Engineer: The target is a DUF1439 domain-containing protein from Pseudomonadota, possibly just one domain of it: MHRRSLLNHLTAACALASLPGLAQAQAQPRWTVPLEQLQERVAQRFPLRYPVQGMLDLTVHTPQLAALPAANRLSAAMAVDAAGQALRRAHSGQLVVEFALRYEPSDRTVRAHQLRLARLQFPTLQPAVVELLNVYGPALAQQSLMEVVLHQVKPQELALLDGLGLQPGPLVVTERGVTVEMVPAAPVRSPG

The starting nanobody is: QVQLQESGGGLVQPGGSLRLSCAASGFTFSRMEMYWVRQAPEKGLEWVSTIDPSGSETTYKDSVKGRFTVSRDNAKNTLYLQMNSLKPEDAAQYYCATSNEDYPFGLYRGQGTQVTVSS

Computed backbone of the complex, before any changes:
Amino acid sequence: MHRRSLLNHLTAACALASLPGLAQAQAQPRWTVPLEQLQERVAQRFPLRYPVQGMLDLTVHTPQLAALPAANRLSAAMAVDAAGQALRRAHSGQLVVEFALRYEPSDRTVRAHQLRLARLQFPTLQPAVVELLNVYGPALAQQSLMEVVLHQVKPQELALLDGLGLQPGPLVVTERGVTVEMVPAAPVRSPG
Amino acid sequence: QVQLQESGGGLVQPGGSLRLSCAASGFTFSRMEMYWVRQAPEKGLEWVSTIDPSGSETTYKDSVKGRFTVSRDNAKNTLYLQMNSLKPEDAAQYYCATSNEDYPFGLYRGQGTQVTVSS
Repeated sequence: MHRRSLLNHLTAACALASLPGLAQAQAQPRWTVPLEQLQERVAQRFPLRYPVQGMLDLTVHTPQLAALPAANRLSAAMAVDAAGQALRRAHSGQLVVEFALRYEPSDRTVRAHQLRLARLQFPTLQPAVVELLNVYGPALAQQSLMEVVLHQVKPQELALLDGLGLQPGPLVVTERGVTVEMVPAAPVRSPG
Repeated sequence: QVQLQESGGGLVQPGGSLRLSCAASGFTFSRMEMYWVRQAPEKGLEWVSTIDPSGSETTYKDSVKGRFTVSRDNAKNTLYLQMNSLKPEDAAQYYCATSNEDYPFGLYRGQGTQVTVSS
């Protein structure tokens, strides 16, 4: 809308610059998904088990999600148990990952993508074991969790949006949760 | 489970007014964005209005802006749509909607209430 300030030399063409109704034609619905609902869907995938070098097994438990709006990402803080042949008992630790969200229209899934391992700590493990996990953990997370399906959206869930001719588009992380910006659904080739 | 019950529809002359209500239960109403949508036989489903959880931010479809006012009473778990200066093109089945707590991207709507505008 910066073109309205350029009226000085385009007198005959400037009549449209003062039409507020054109600016108002862009209102579109947005839906906000509470973070708690996303947390419940992610929780259905847990616990997860990861073998490490055949010596250790990591069990990762249900996450606590937090919003990182400035980065447009979520963080997941999870309790982790390490056990295995090299250890006499289970050791408790913490795993924190960060990720972005996206909707995949082709299979109607919501996915975590661009996962990053932010922290992996075990207070009671020997330093050498912790260093192995820190070196190995990020590589495994990127390889195994490049994209993680968090929710399969069923057709019945989209019935209202389908009626509106809309589909989920960009996902924006806010302090309240995830705002789903709606975009026009991909057209079906007519006549059907 | 989410329940939404719309009411307040009816027959009105052009230029008249109606106030729709949506009684909500089965979820924490004060935490949810609420929506009004409508469906006319020849136009399909249209978004009408959105109101944030606090009631302080509202948005409207361009064709109803200035004529319709969405509001909410979080103490009564009730959403409202005040419709003034009604036109024949506003005749439709009106639904309130919110997100479904069981499905993050699913939307739930009630059964609707019919608004008829005729001279």

Where does it sit?

Analyst: Across target strands bearing Trp31, Val33 and His151, helices bearing Arg41, Glu157 and Leu160, and a loop bearing Arg176. Numbering is sequential, not an antibody scheme. Every structure and outcome here is computed, and none is measured.

Engineer: In CDR1, Glu33 forms a salt bridge with target Arg176, while CDR2's Thr50 has no lasting contact. Do p.Glu33Asp and p.Thr50Ile undermine what the start does well?

Analyst: No, they are predicted to build on it, and this design becomes the parent, the basis for further substitutions. Asp33 keeps the bridge and hydrogen-bonds to the target's Thr32 backbone, while Ile50 meets target Pro29. The shorter acid, the added hydrophobic contact or both may help.

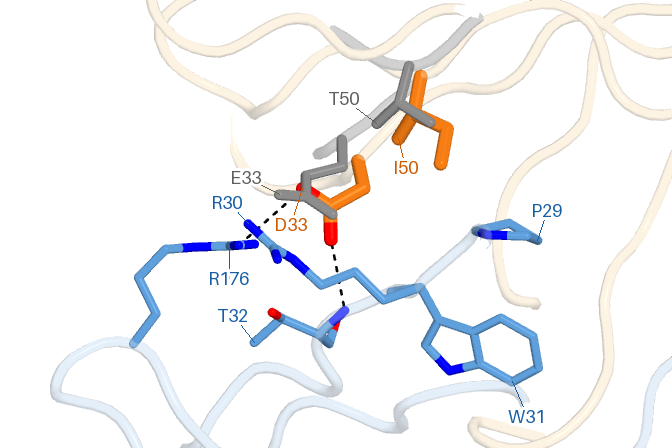
Substitutions p.Glu33Asp and p.Thr50Ile, old side chains gray and new orange, with target Pro29, Thr32 and Arg176 in blue. Here and below, any dashes link polar atoms that lie close in one sampled model; only those that persist from model to model count as bonds in the text.

Engineer: CDR3's Ala97 grazes target Leu160, Ser99 target Trp31, Asn100 target Gln37, and Gly106 target Trp31 and Glu157. Suppose p.Ala97Val, p.Ser99Asp, p.Asn100Gln and p.Gly106Leu were present. Would binding be poorer?

Analyst: Yes, far poorer by prediction. No reliable pose emerges, so contacts cannot explain it.

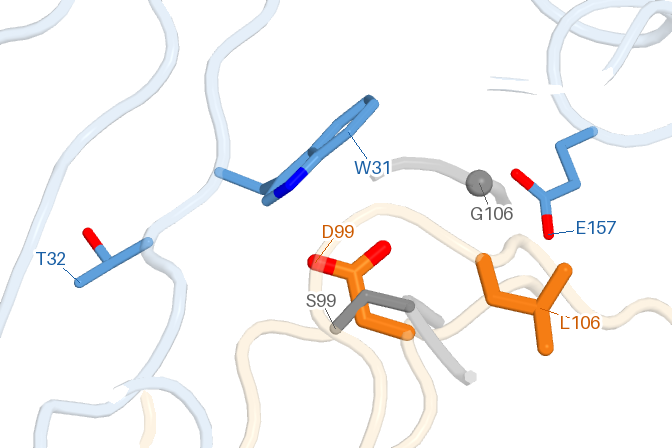
Substitutions p.Gly106Leu and p.Ser99Asp, overlaid on the parent's pose, near target Trp31 and Glu157.

Engineer: Binder Arg31 makes a backbone hydrogen bond with target Arg176, the salt-bridge partner of Asp33. Is p.Arg31Tyr with p.Asp33Val deleterious?

Analyst: Yes, severely in the model, which cannot place the binder confidently. Losing the acid is a plausible cause, though it isn't isolated.

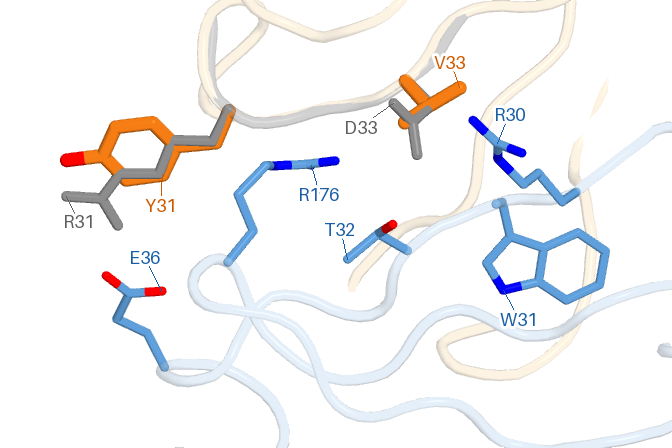
Substitutions p.Asp33Val and p.Arg31Tyr, overlaid on the parent's pose, near target Thr32, Glu36 and Arg176.

Engineer: Binder Met32, Tyr35, Ile50 and Glu101 rest against target Pro34, Trp31, Pro29 and Gln37 respectively, and Tyr35 also hydrogen-bonds to target backbone. Do p.Met32Leu, p.Tyr35Trp, p.Ile50Leu and p.Glu101Gln undermine that?

Analyst: No, predicted binding improves, making this the parent. Trp35 covers target Pro29 and Trp31, Leu50 meets target Arg30, Leu32 stays on target Pro34, and Gln101 makes only glancing contacts. The broader ring may repay the lost hydrogen bonds, but no single substitution can claim the gain.

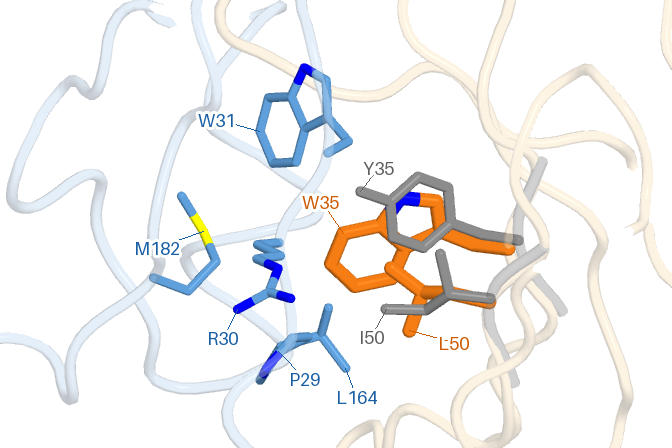
Substitutions p.Tyr35Trp and p.Ile50Leu beside target Pro29, Arg30 and Trp31.

Engineer: Binder Leu32, Leu50 and Ser99 touch target Pro34, Arg30 and Trp31 respectively, and Pro104 touches target Arg41 and His151. Would p.Leu32Met, p.Leu50Tyr, p.Ser99Tyr and p.Pro104Ser make a poorer binder?

Analyst: Yes, a far poorer one is predicted. The tyrosines might crowd the interface, but without a trustworthy pose that is conjecture.

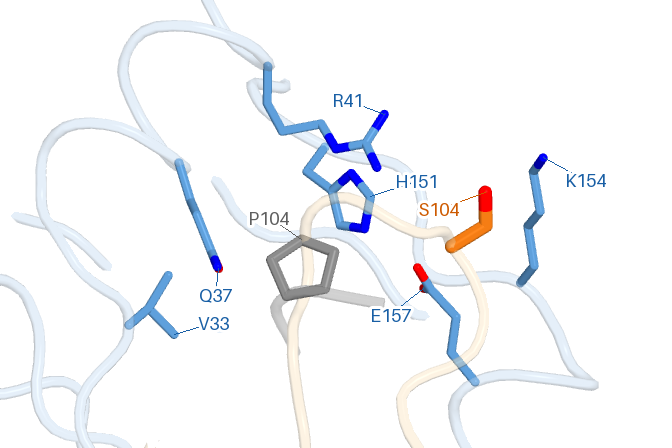
Substitution p.Pro104Ser, overlaid on the parent's pose, near target Arg41 and His151.

Engineer: Binder Asp33 engages target Trp31, Thr32 and Arg176. Leu107 lies against target Leu160 and Leu161 and bonds backbone to backbone with target Glu157. Are p.Asp33Glu and p.Leu107Ala deleterious?

Analyst: Yes, strongly, as computed. Glu33 bonds to target Thr32 but loses the salt bridge, and Ala107 keeps its backbone bond but loses target Leu161. Alanine is probably too small for this hydrophobic patch, though either change could matter.

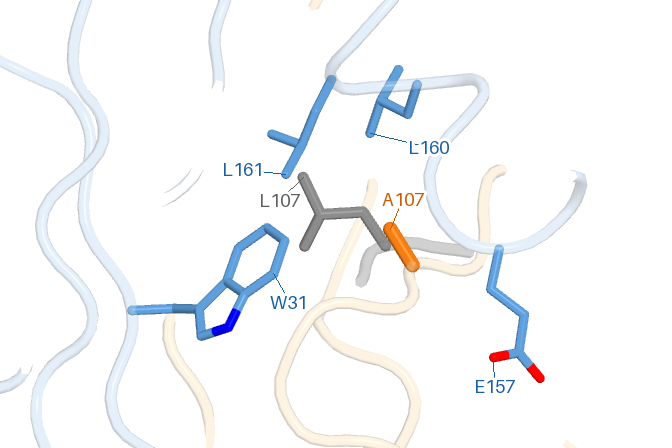
Substitution p.Leu107Ala beside target Glu157, Leu160 and Leu161.

Engineer: Binder Trp35 covers target Pro29 and Trp31, and Asp102 has a backbone hydrogen bond to target Arg41. Do p.Trp35Tyr and p.Asp102Tyr undermine the parent?

Analyst: Yes, predicted binding falls sharply. The pose is uncertain, so reduced coverage by the smaller ring at 35 is only a suspicion.

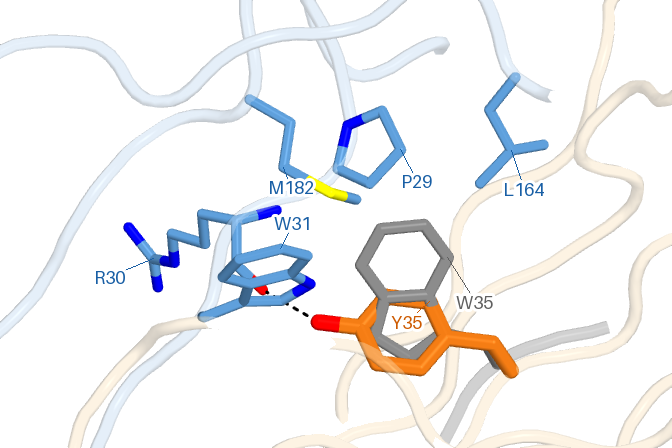
Substitution p.Trp35Tyr beside target Pro29 and Trp31.

Engineer: Binder Phe105 nestles among target Val33, Leu38, Val110, His151 and Val180, and Leu107 against target Leu160 and Leu161. Suppose p.Phe105Val and p.Leu107His were present. Would binding suffer?

Analyst: Yes, greatly, the model suggests. His107 retains leucine's contacts, but Val105 touches only the target's Tyr103. The vacated hydrophobic pocket is the likelier cause.

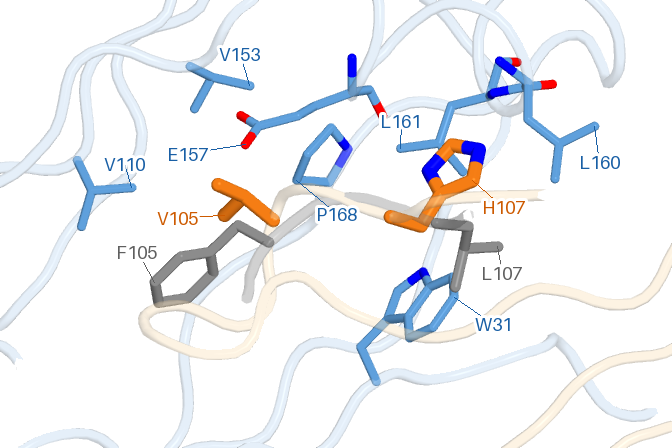
Substitutions p.Phe105Val and p.Leu107His near target Val110, Leu160 and Leu161.

Engineer: Binder Asn100 and Gly106 only brush the target, Tyr103 leans on target Gln156 and Glu157, and Leu107 has its backbone bond. Are p.Asn100Gln, p.Tyr103Gln, p.Gly106Ile and p.Leu107Ile deleterious?

Analyst: Yes, the predicted loss is large. The backbone bond disappears, Gln103 makes little contact, and Phe105 loses target Val33 and Leu38. Adjacent beta-branched residues may distort the loop.

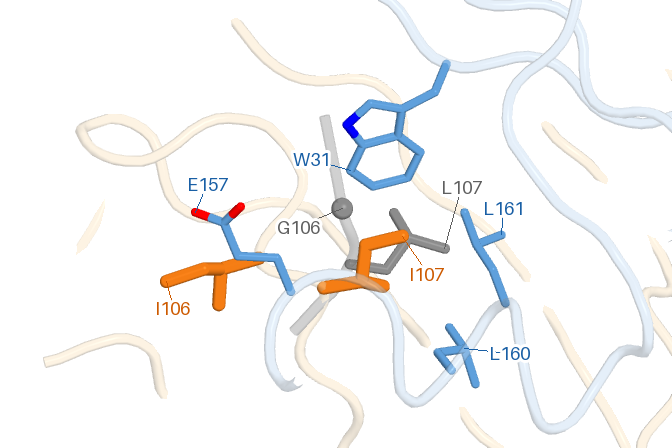
Substitutions p.Leu107Ile and p.Gly106Ile near target Trp31, Glu157 and Leu160.

Engineer: Binder Asn100 skims target Gln37, and Asp102 has its backbone bond to target Arg41. Do p.Asn100Arg and p.Asp102Tyr undermine the parent?

Analyst: Yes, modelled binding is weaker. Both contacts persist, so they don't explain the drop.

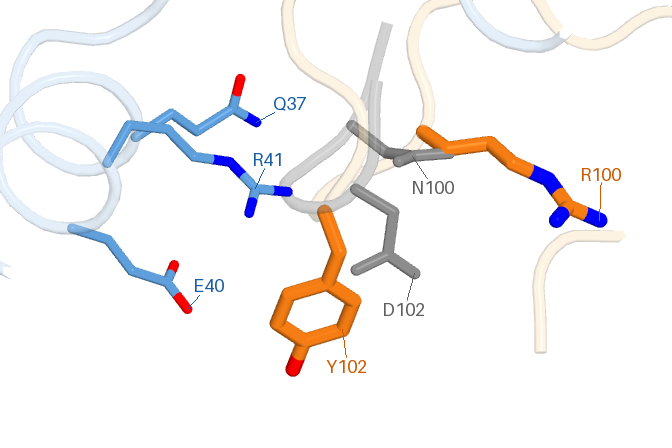
Substitutions p.Asp102Tyr and p.Asn100Arg near target Gln37, Glu40 and Arg41.

Engineer: In this parent, Arg31 forms a salt bridge with target Glu36, and Phe105 fills its pocket. With p.Arg31Asn and p.Phe105Val, would the binder be poorer?

Analyst: Yes, much poorer by prediction. The bridge goes, and Val105 touches target Val153 and Pro168 instead. Both designs with Val105 fare badly, suggesting the pocket needs a larger side chain, though neither changes it alone.

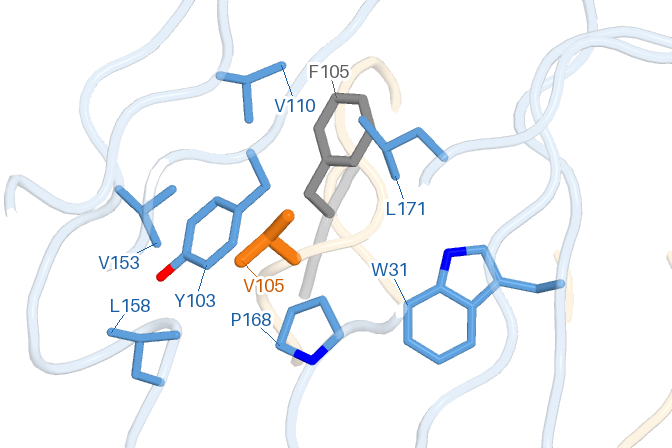
Substitution p.Phe105Val near target Val110, Val153 and Pro168.

Engineer: Binder Tyr103 contacts target Gln156 and Glu157, and Pro104 contacts target Arg41 and His151. Are p.Tyr103Asn and p.Pro104Asp deleterious?

Analyst: Yes, they are predicted to be. Both replacements merely graze target Arg41 and His151, so small polar groups apparently cannot replace the rings' packing.

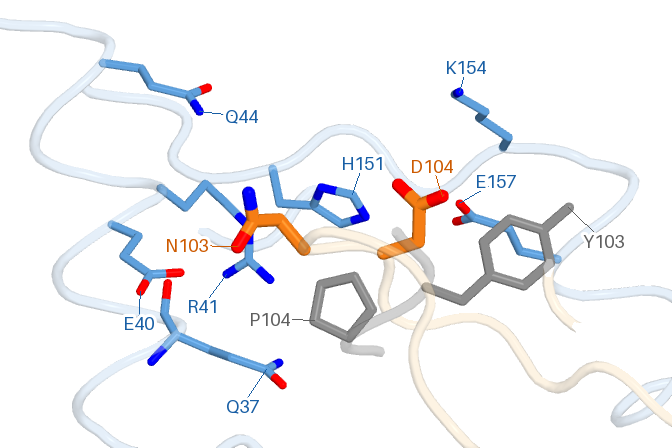
Substitutions p.Pro104Asp and p.Tyr103Asn near target Arg41, His151 and Glu157.

Engineer: Binder Asp33 pairs with target Arg176, and Trp35 covers target Pro29 and Trp31. Do p.Asp33Arg and p.Trp35Tyr undermine that?

Analyst: Yes, badly in the prediction, and no dependable pose remains. Arginine facing arginine could repel, perhaps compounding the loss of tryptophan.

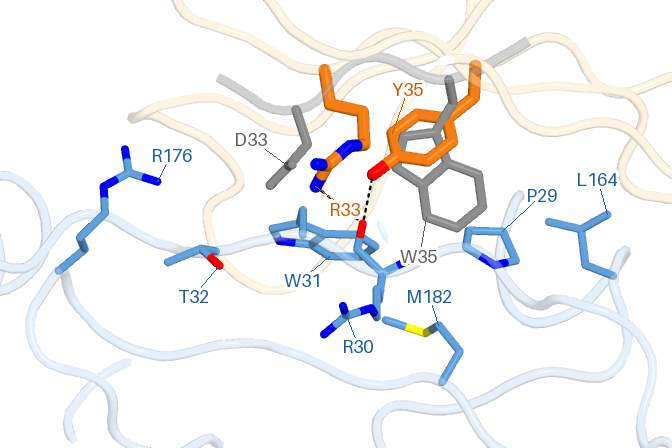
Substitutions p.Trp35Tyr and p.Asp33Arg near target Pro29, Trp31 and Arg176.

Engineer: Binder Gln101 brushes target Gln37, Glu40 and Arg41, and Asp102 bonds to that arginine. Suppose p.Gln101Tyr and p.Asp102Lys were present. Would binding be poorer?

Analyst: No, it is expected to be about as good, and the parent stays. Tyr101 finds no stable partner and Lys102 loses the bond, suggesting these positions contribute little here.

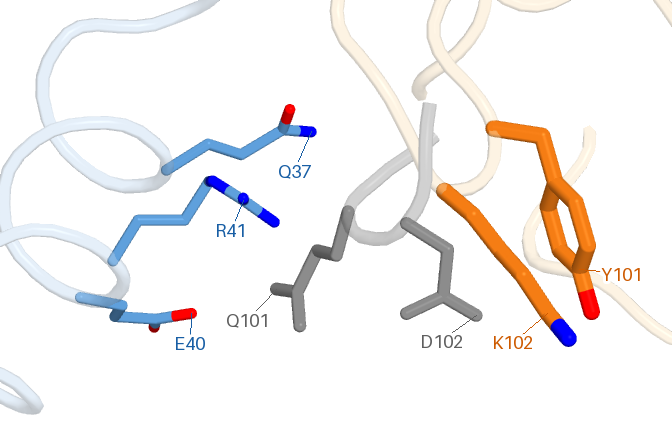
Substitutions p.Asp102Lys and p.Gln101Tyr near target Gln37, Glu40 and Arg41.

Engineer: Binder Leu32 touches target Pro34, and Pro104 touches target Arg41 and His151. Are p.Leu32Met and p.Pro104Ile deleterious?

Analyst: No, they are predicted to be advantageous, giving a new parent. Both keep those contacts, with Met32 adding target Gln37 and Ile104 adding target Val33, Gln37 and Leu38. Isoleucine plausibly extends the hydrophobic packing beside binder Phe105, though methionine may contribute.

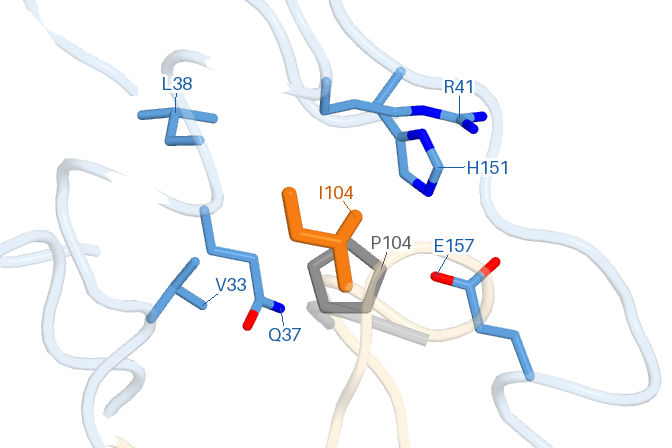
Substitution p.Pro104Ile among target Val33, Gln37, Leu38, Arg41 and His151.

Engineer: Binder Arg31 contacts target Glu36 and Arg176, Tyr103 rests on target Glu157, Phe105 occupies its pocket, and Gly106 makes faint contacts. Do p.Arg31Tyr, p.Tyr103Phe, p.Phe105Lys and p.Gly106Leu undermine this parent?

Analyst: Yes, computed binding is far worse. The pose shifts, with Lys105 lying on target Trp31 and Phe103 moving against target Leu38, Leu101 and Val110. The nonpolar pocket probably disfavors a buried charge.

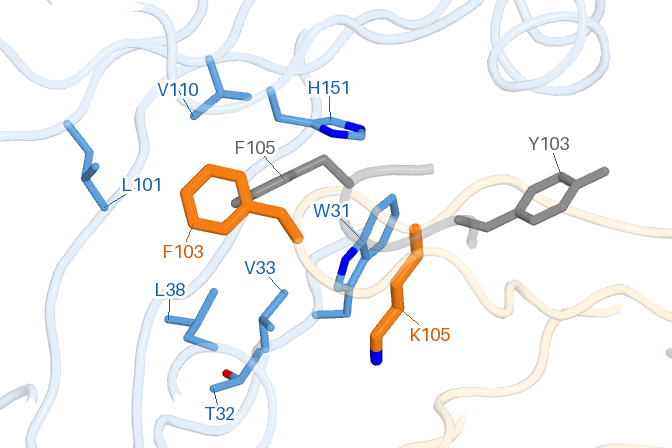
Substitutions p.Phe105Lys and p.Tyr103Phe near target Trp31, Leu38, Leu101 and Val110.

Engineer: Which design ranks highest overall?

Analyst: The one differing from the start by p.Glu33Asp, p.Tyr35Trp, p.Thr50Leu, p.Glu101Gln and p.Pro104Ile: QVQLQESGGGLVQPGGSLRLSCAASGFTFSRMDMWWVRQAPEKGLEWVSLIDPSGSETTYKDSVKGRFTVSRDNAKNTLYLQMNSLKPEDAAQYYCATSNQDYIFGLYRGQGTQVTVSS

Its predicted binding is far better than the start's, with moderate confidence in the interface.

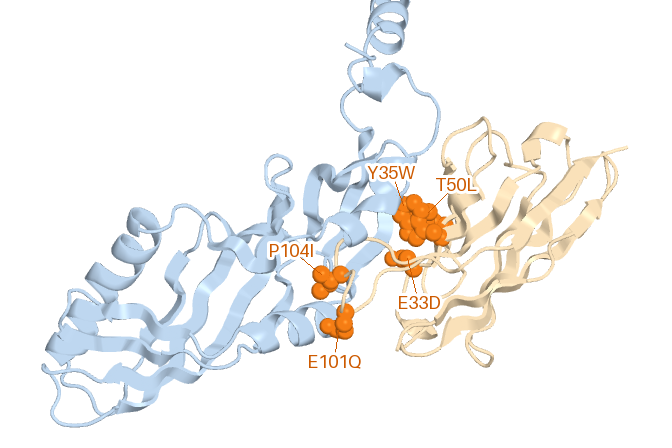
The final complex, target pale blue and binder pale orange, with side chains that differ from the start as orange spheres.

Engineer: What does this target want from a binder?

Analyst: The predictions favor a hydrophobic stretch in CDR3: Ile104 against target Val33 and Leu38, Phe105 in the pocket, and Leu107 on target Leu160 and Leu161 with its backbone bond intact. In CDR1 they favor a short acid, Asp33, facing target Arg176 and a broad aromatic, Trp35, on target Pro29 and Trp31. Binder Leu50 adds aliphatic contact with that proline, while framework Val37, Leu45 and Trp47 cover target Leu164.

Binder positions 32 and 101 seem more permissive. The predictions disfavor removing the acid at 33, small polar residues at 103 and 104, shrinking or charging 105, and bulk at 99 or 106. Because the substitutions come in groups, each of these preferences remains an inference.